Side-chain swaps in a nanobody against an ABM domain-containing protein

The target is an ABM domain-containing protein from Gammaproteobacteria.

Target sequence: MNNQIVCVATFVAKPGKADELSKAIQCLLEPTRREAGCLRYELNQSLENPHLFTMVEKFKSQADFDLHGAQPYLEHFRNTALKNLVESASVVLYQEIA

Starting nanobody, numbered sequentially along the chain: QVQLVESGGGSVQAGGSLRLSCAASGSSIRSYDVGWFRQAPGKEREGVAALASYLGIAYYANSVKGRFTVSLDNAKNTVYLQMNSLKPEDTALYYCAAVLLNKPITDVNVEFDYWGQGTQVTVSA

In silico complex, binder last:
């Protein structure tokens, strides 16, 4: 049975903050990809709306997703970039089926 | 599955403060969206606050904005509701509730799957 967790995070930057937000999210890439449980961590920008970003993520298990959520660099992101640069955001979990 | 236990209720005079706790077990609370609800006698249950826990984003009912604050202590697997400047109208049975991250939330009007038993808050004039 597949225990892997897919996560889609969506971020809409505040007006004029898209470049700053992109740079702040990019700082999460290397430390997250070094997590033993991280299988995929990809930042995407909308072709139509440059303020709209998605992070497509995959972790080996729910426990690994929880460990990622507890990392100090993610907490730093919540308290800085997410607070100051983001107009709206969401996180939704999926099971990969194909 | 997550289990929720509320605590911290009690009696206080108007203008006072209380902090409610929602302790989670069985799962990490950060992987759930969490809400606080209240129900006064003879009234329908109403949403008070909601926390998109993974991102740390909070939403509040208009009646409590500026007075109530929701927060998460991930190390204790606990969500708090800090209630300041309490009014007699805040008297109710308070519940915490949780739902898996299966759709975005944008306000306190969220459907929740897991509920605590509630903790009573009584505010006297």
């Amino acid at each position: 049975m597949n225990n892997q967790i897919v996560c889609v995070a969506t971020f809409v930057a505040k007006p004029g903050k898209a470049d700053e937000l992109s740079k702040a999210i990019q700082c999460l890439l290397e430390p997250t990809r070094r997590e033993a449980g991280c299988l995929r961590y990809e930042l995407n920008q909308s072709l139509e709306n440059p303020h709209l970003f998605t992070m497509v993520e995959k972790f080996k298990s729910q426990a690994d997703f929880d460990l990622h959520g507890a990392q100090p660099y993610l907490e730093h992101f919540r308290n800085t970039a997410l607070k100051n640069l983001v107009e709206s955001a969401s996180v939704v979990l999926y099971q990969e089926i194909a | 599955q997550v289990q929720l236990v509320e605590s911290g209720g009690g009696s206080v005079q108007a203008g006072g403060s209380l902090r409610l706790s929602c302790a989670a077990s069985g799962s990490s609370i950060r992987s759930y969206d969490v809400g606080w609800f209240r129900q006064a006698p003879g009234k329908e249950r109403e949403g008070v606050a909601a926390l998109a826990s993974y991102l740390g984003i909070a939403y509040y009912a208009n009646s409590v904005k500026g007075r109530f604050t929701v927060s998460l202590d991930n190390a204790k697997n606990t969500v708090y509701l800090q209630m300041n400047s309490l009014k007699p109208e805040d008297t109710a049975l308070y519940y915490c509730a949780a739902v898996l991250l299966n759709k975005p939330i944008t306000d306190v009007n969220v459907e929740f799957d897991y509920w605590g038993q509630g903790t009573q808050v009584t505010v006297s004039a």

All structures and binding effects here are computed estimates, and none has been tested by experiment.

1. Q: Binder Ser28 touches target Asp66, and binder Ser31 hydrogen-bonds to target Gln62 and Asp66. Binder Leu55 covers target Leu82 and Ala89 to Val91, while binder Leu101 meets target Phe65, Val91 and Leu93. After S28T, S31G, L55V and L101F, does the binder attach better?

A: No, it is predicted to attach about as before, so the starting nanobody remains the parent sequence. Binder Thr28 and Gly31 lose steady contact, and Val55 reaches only target Ala89. New hydrogen bonds from binder Tyr54 to the target backbone may compensate.

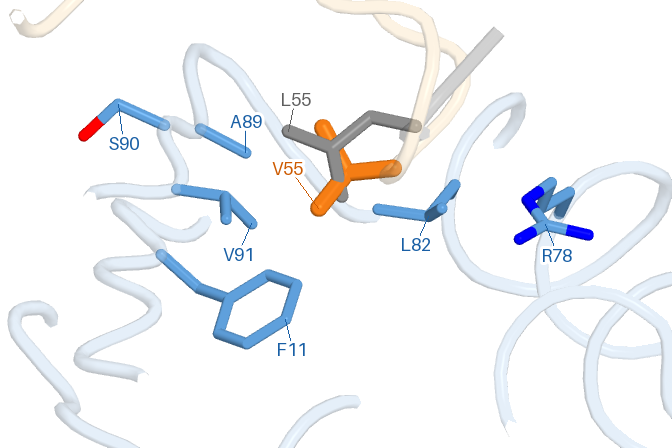
L55V near target Leu82, Ala89 and Val91, with the old side chain gray, the new one orange and target residues blue. Only one of the repeated predictions is pictured each time, with dashes for its possible hydrogen bonds; the text counts only contacts that most of the models share.

2. Q: Binder Lys103 only grazes target Val92, whereas binder Ser31, Leu55 and Leu101 sit in the interface. Would S31A, L55E, L101G and K103R make the nanobody bind any differently?

A: Yes, far more weakly in the prediction, with no reliable bound arrangement. Replacing one leucine with a charge and stripping the other's side chain plausibly spoils hydrophobic packing.

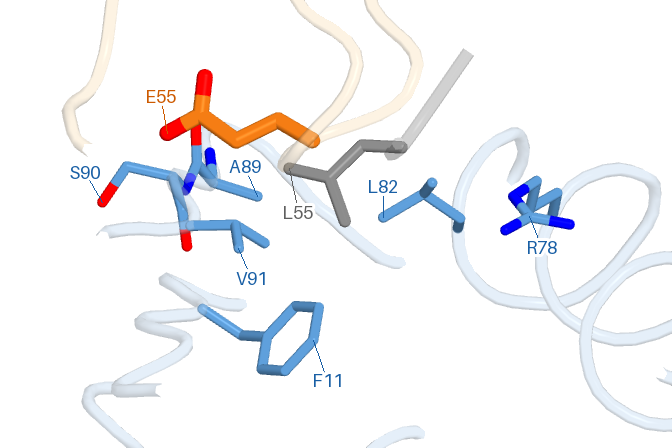
L55E laid onto the parent's pose, near target Leu82, Ala89 and Val91.

3. Q: Binder Ser31 hydrogen-bonds to target Gln62 and Asp66, and binder Lys103 skims target Val92. Is the S31V, K103Y variant worth pursuing for binding?

A: No, it is predicted to bind worse, and its placement is uncertain. Valine lacks serine's hydrogen-bonding hydroxyl, but variant 1 tolerates that loss, so the cause is unclear.

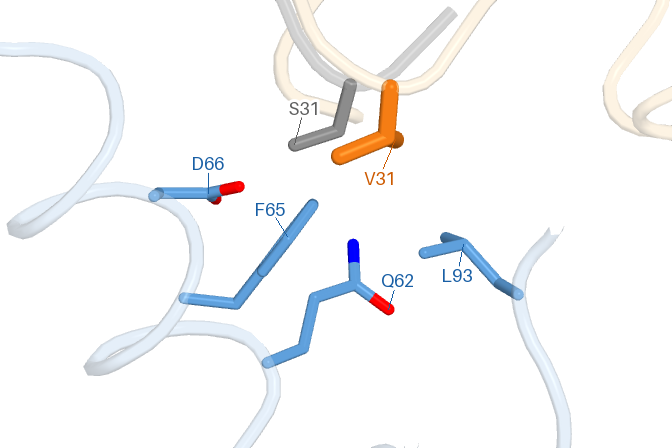
S31V beside target Gln62, Phe65 and Asp66.

4. Q: Binder Tyr54 rests against target Phe65, Gly69, Leu74 and Val91, beside binder Leu55 on the target strand. Do Y54K and L55Y improve attachment?

A: No, predicted attachment is far poorer, and no dependable pose emerges. The largely nonpolar site may resent trading a ring for a charge, or gaining a hydroxyl next door.

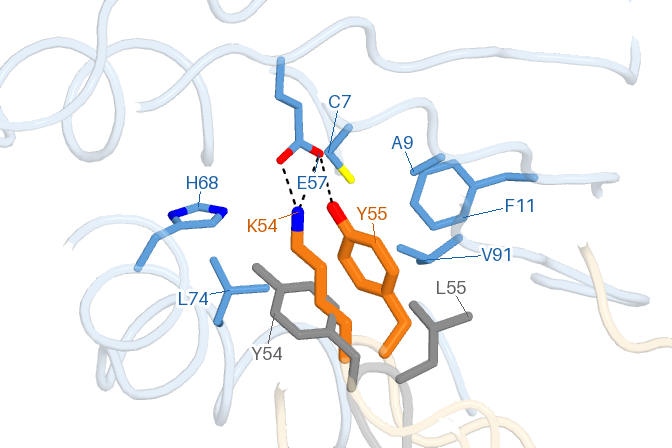
Y54K and L55Y with target Phe11, His68, Leu74 and Val91.

5. Q: Binder Ser28 touches target Asp66, and binder Tyr54 spans the target's helices and strand. Would S28T and Y54R alter binding?

A: No, modeled binding is essentially the same. Binder Thr28 keeps the old contact. Binder Arg54 loses target Gly69 and Leu74 but still meets Phe65 and Val91, and a new hydrogen bond to the Phe65 backbone may offset the loss.

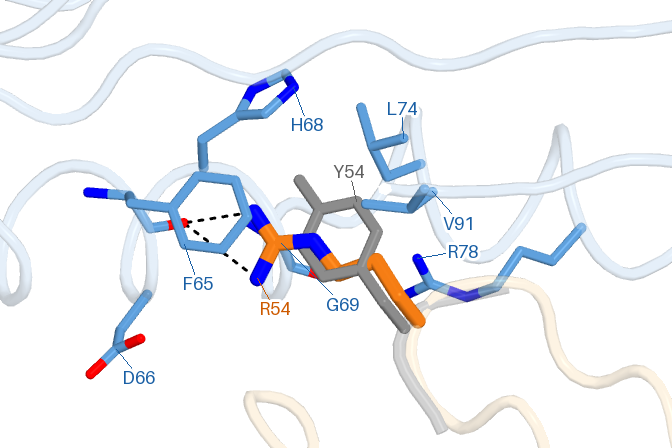
Y54R among target Phe65, Gly69, Leu74 and Val91.

6. Q: Binder Ile57 and Asn102 only brush target Ala89 and Val92, respectively. Is the I57V, N102I variant worth pursuing?

A: Not for binding, which is predicted to be unchanged. Binder Val57 has no lasting contact and Ile102 still just brushes the target, so there is probably little to gain or lose.

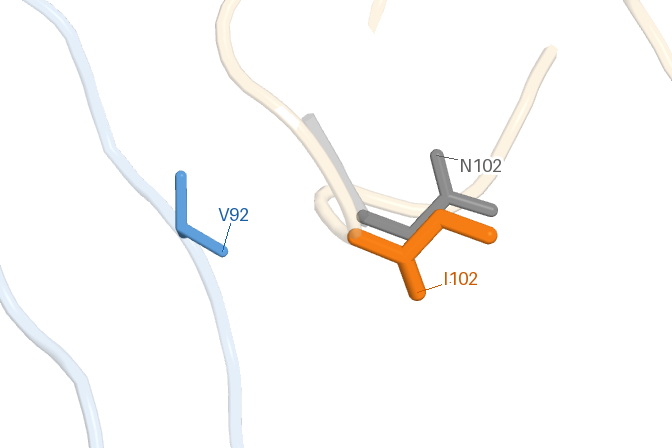
N102I beside target Val92.

7. Q: Binder Tyr54 and Leu55 flank target Val91, while binder Ser28 touches target Asp66 and binder Ile57 grazes target Ala89. After S28T, Y54Q, L55W and I57L, does the binder hold on better?

A: No, it is expected to hold far less well, and it cannot be placed with confidence. Polar glutamine and bulky tryptophan may fit the hydrophobic center poorly, though neither is tested alone.

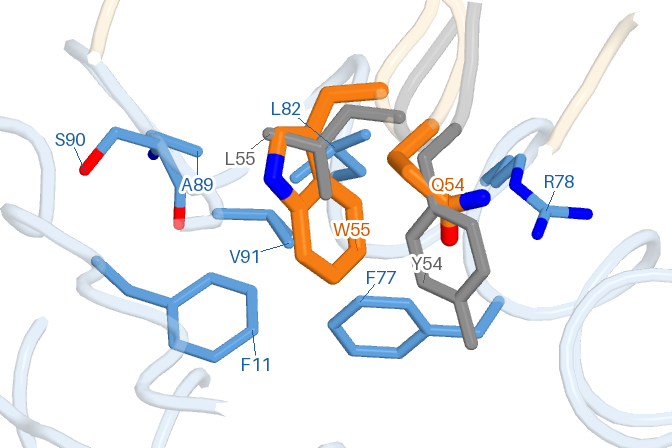
Y54Q and L55W with target Phe11, Arg78, Leu82 and Val91.

8. Q: Binder Leu55 lies on target Leu82, Ala89, Ser90 and Val91. Would L55F alone make a difference?

A: No, computed binding is about the same. The ring reaches target Ala9 and Phe11 but leaves Ser90. This patch seems to accept a larger hydrophobic side chain without rewarding it.

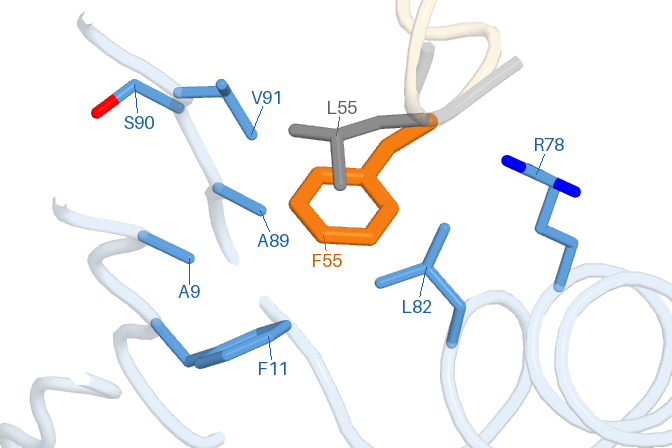
L55F with target Ala9, Phe11, Leu82 and Val91.

9. Q: Binder Tyr54 contacts target Phe65, Gly69, Leu74 and Val91, and its backbone hydrogen-bonds to target Arg78. Is Y54F worth pursuing?

A: Yes, it is predicted to bind better and becomes the parent sequence. Binder Phe54 keeps these contacts, apart from target Leu74 in this model. Only a hydroxyl is removed, so the gain may come from no longer burying a polar group that lacks a steady partner.

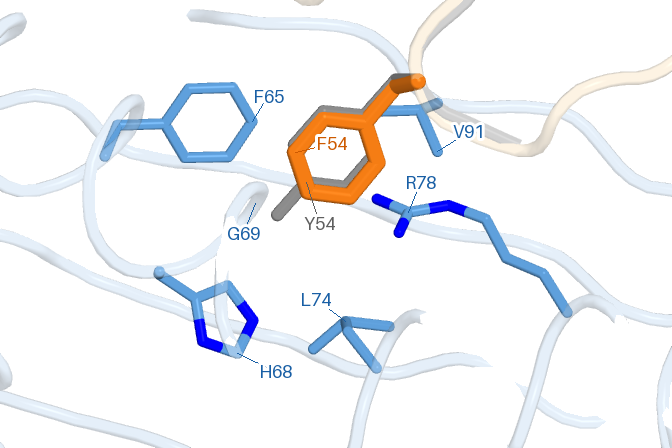
Y54F among target Phe65, Gly69, Leu74 and Val91.

10. Q: Binder Ser28 leans on target Asp66, and binder Ile105 has no lasting target contact. Do S28T and I105L help the binder attach?

A: Yes, modeled attachment improves, and both swaps join the parent sequence. Contacts at these positions are unchanged, but binder Arg30 gains a hydrogen bond to the backbone of target Gly69. The effect may be indirect, and neither swap can take sole credit.

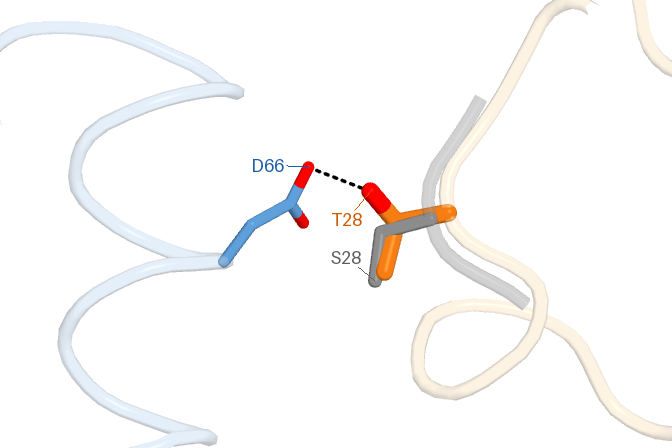
S28T beside target Asp66.

11. Q: In this parent, binder Phe54 meets target Phe65, Gly69, Leu74 and Val91. Would F54W change binding?

A: Yes, predicted binding weakens. Binder Trp54 adds contact with target His68, but binder Arg30 loses its bond to target Gly69, and binder Leu55 and Ile57 leave target Phe11 and Ala89, respectively. The larger ring probably displaces its neighbors.

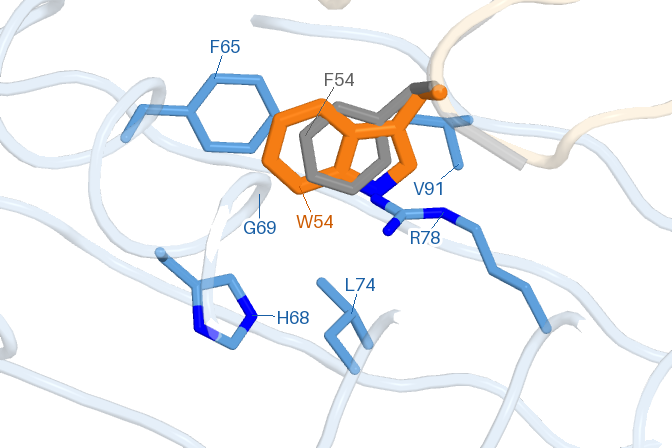
F54W among target Phe65, His68, Gly69 and Leu74.

12. Q: Binder Ser31 hydrogen-bonds to target Asp66, binder Phe54 and Leu55 flank target Val91, and binder Pro104 rests on target Val92. Is the S31V, F54V, L55M, P104A variant worth keeping?

A: No, it is predicted to bind far worse, with no trustworthy pose. Smaller side chains at binder positions 54 and 104 may leave gaps, but any of the swaps could contribute.

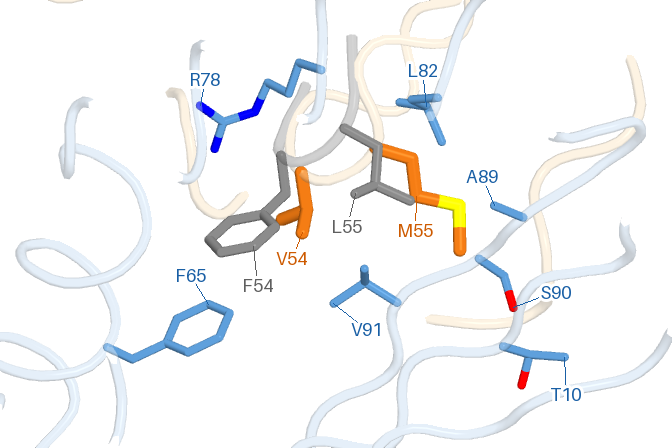
F54V and L55M laid onto the parent's pose, near target Phe65, Leu82 and Val91.

13. Q: Binder Ser31 contacts target Phe65 and Asp66, while binder Leu55 covers target Phe11 and Ala89 to Val91. After S31D and L55E, is attachment better?

A: No, it is computed to be far worse, and the bound arrangement is uncertain. Aspartate likely repels target Asp66, and glutamate would put a charge on a nonpolar patch, as in variant 2.

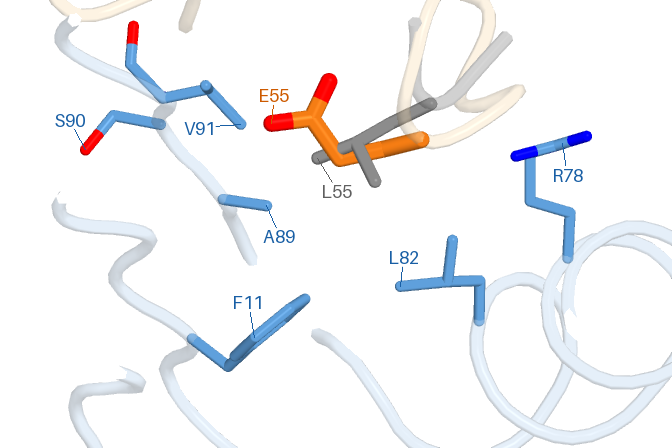
L55E near target Phe11, Leu82, Ala89 and Val91.

14. Q: Binder Arg30 contacts target Gly69 and Arg78. Binder Ile57 and Leu101 meet target Ala89 and Leu93, respectively, and binder Lys103 grazes target Val92. Would R30Q, I57F, L101I and K103F shift binding?

A: Yes, predicted binding is far weaker. Binder Gln30 loses the hydrogen bond to target Gly69, and binder Leu55 leaves target Phe11. Binder Phe57 and Ile101 spread further over the target, while Phe103 stays marginal. Broader contact evidently need not mean a better fit.

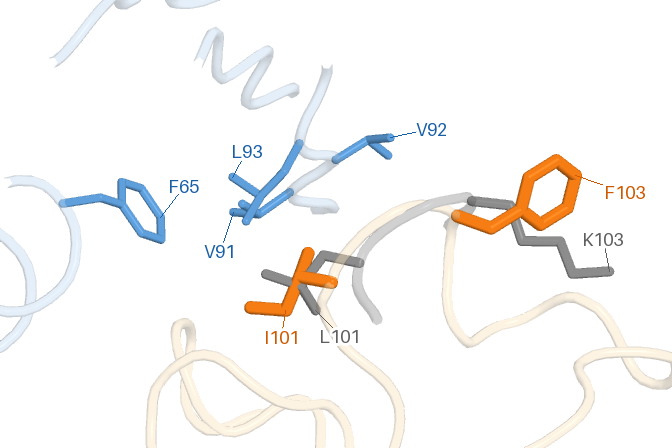
L101I and K103F with target Val91, Val92 and Leu93.

15. Q: Binder Gly56 and Leu100 make no steady contact, and Asn102 and Lys103 only skim target Val92. Is the G56D, L100R, N102T, K103Q variant worth pursuing?

A: Yes, it is predicted to bind better and becomes the parent sequence. Binder Asp56 grazes target Arg78, perhaps adding charge attraction, and binder Ile57 now meets target Leu82. The other swapped residues remain peripheral, so contacts do not clearly explain the gain.

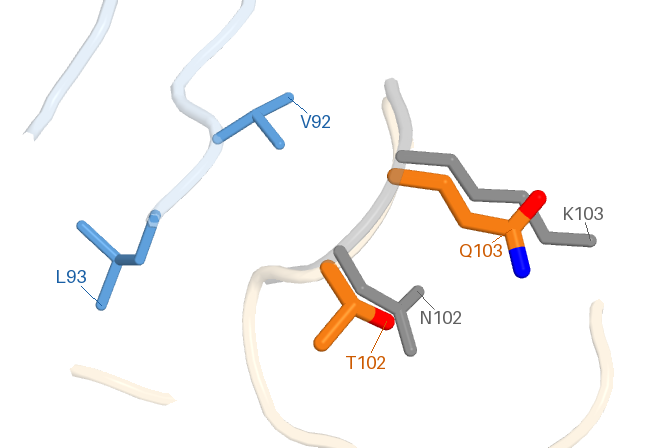
N102T and K103Q beside target Val92 and Leu93.

16. Q: Binder Leu55 covers the patch around target Phe11, and binder Leu101 lies against target Leu93. Binder Asp56 and Thr102 brush target Arg78 and Val92, respectively. Do L55F, D56Q, L101I and T102I improve attachment?

A: No, modeled attachment is far poorer. Binder Ile101 keeps the backbone hydrogen bond with target Leu93 but shifts its packing to Val91, and binder Arg30 loses a salt bridge to target Glu75. L101I also appears in variant 14, making its branching near the backbone a suspect, though unproven.

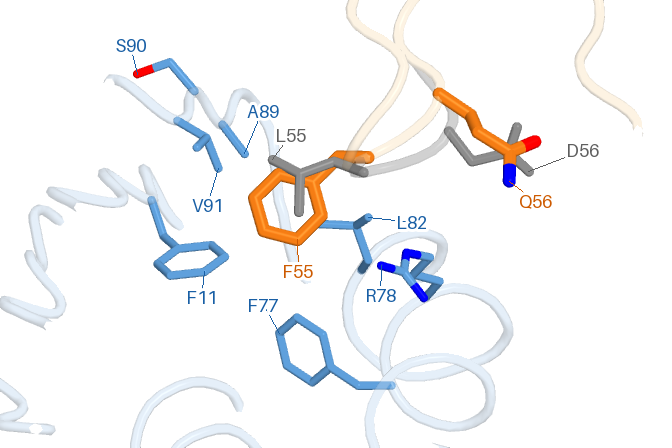
L55F and D56Q with target Phe11, Arg78, Leu82 and Val91.

The best design overall carries S28T, Y54F, G56D, L100R, N102T, K103Q and I105L. It has a confidently modeled interface and is predicted to bind far better than the starting nanobody.

Final sequence: QVQLVESGGGSVQAGGSLRLSCAASGSTIRSYDVGWFRQAPGKEREGVAALASFLDIAYYANSVKGRFTVSLDNAKNTVYLQMNSLKPEDTALYYCAAVRLTQPLTDVNVEFDYWGQGTQVTVSA

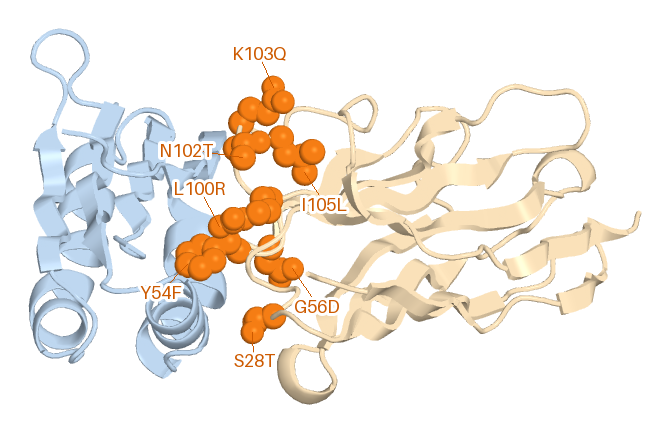
The final complex, with the target pale blue, the binder pale orange and side chains that differ from the start as orange spheres.

The predictions favor a hydrophobic pair in the binder's CDR2 loop. At position 54, facing target Phe65, Gly69, Leu74 and Val91, phenylalanine beats both tyrosine and tryptophan. At position 55, leucine suits target Phe11, Leu82 and Ala89 to Val91, and phenylalanine is tolerated as a lone swap.

Around this pair, the favored binder keeps Leu101, which packs against target Leu93 and pairs with its backbone, and Pro104 on target Ser90 and Val92. Binder Ile57 adds contact with target Leu82. The binder's small polar Thr28 and Ser31 meet target Asp66, and its Arg30 forms a salt bridge with target Glu75.

The predictions argue against glutamate at binder position 55, aspartate or valine at 31, lysine, glutamine or valine at 54, and glycine or isoleucine at 101, although these appear only in combined swaps. They favor preserving the hydrophobic center while varying peripheral positions such as 56, 100, 102, 103 and 105.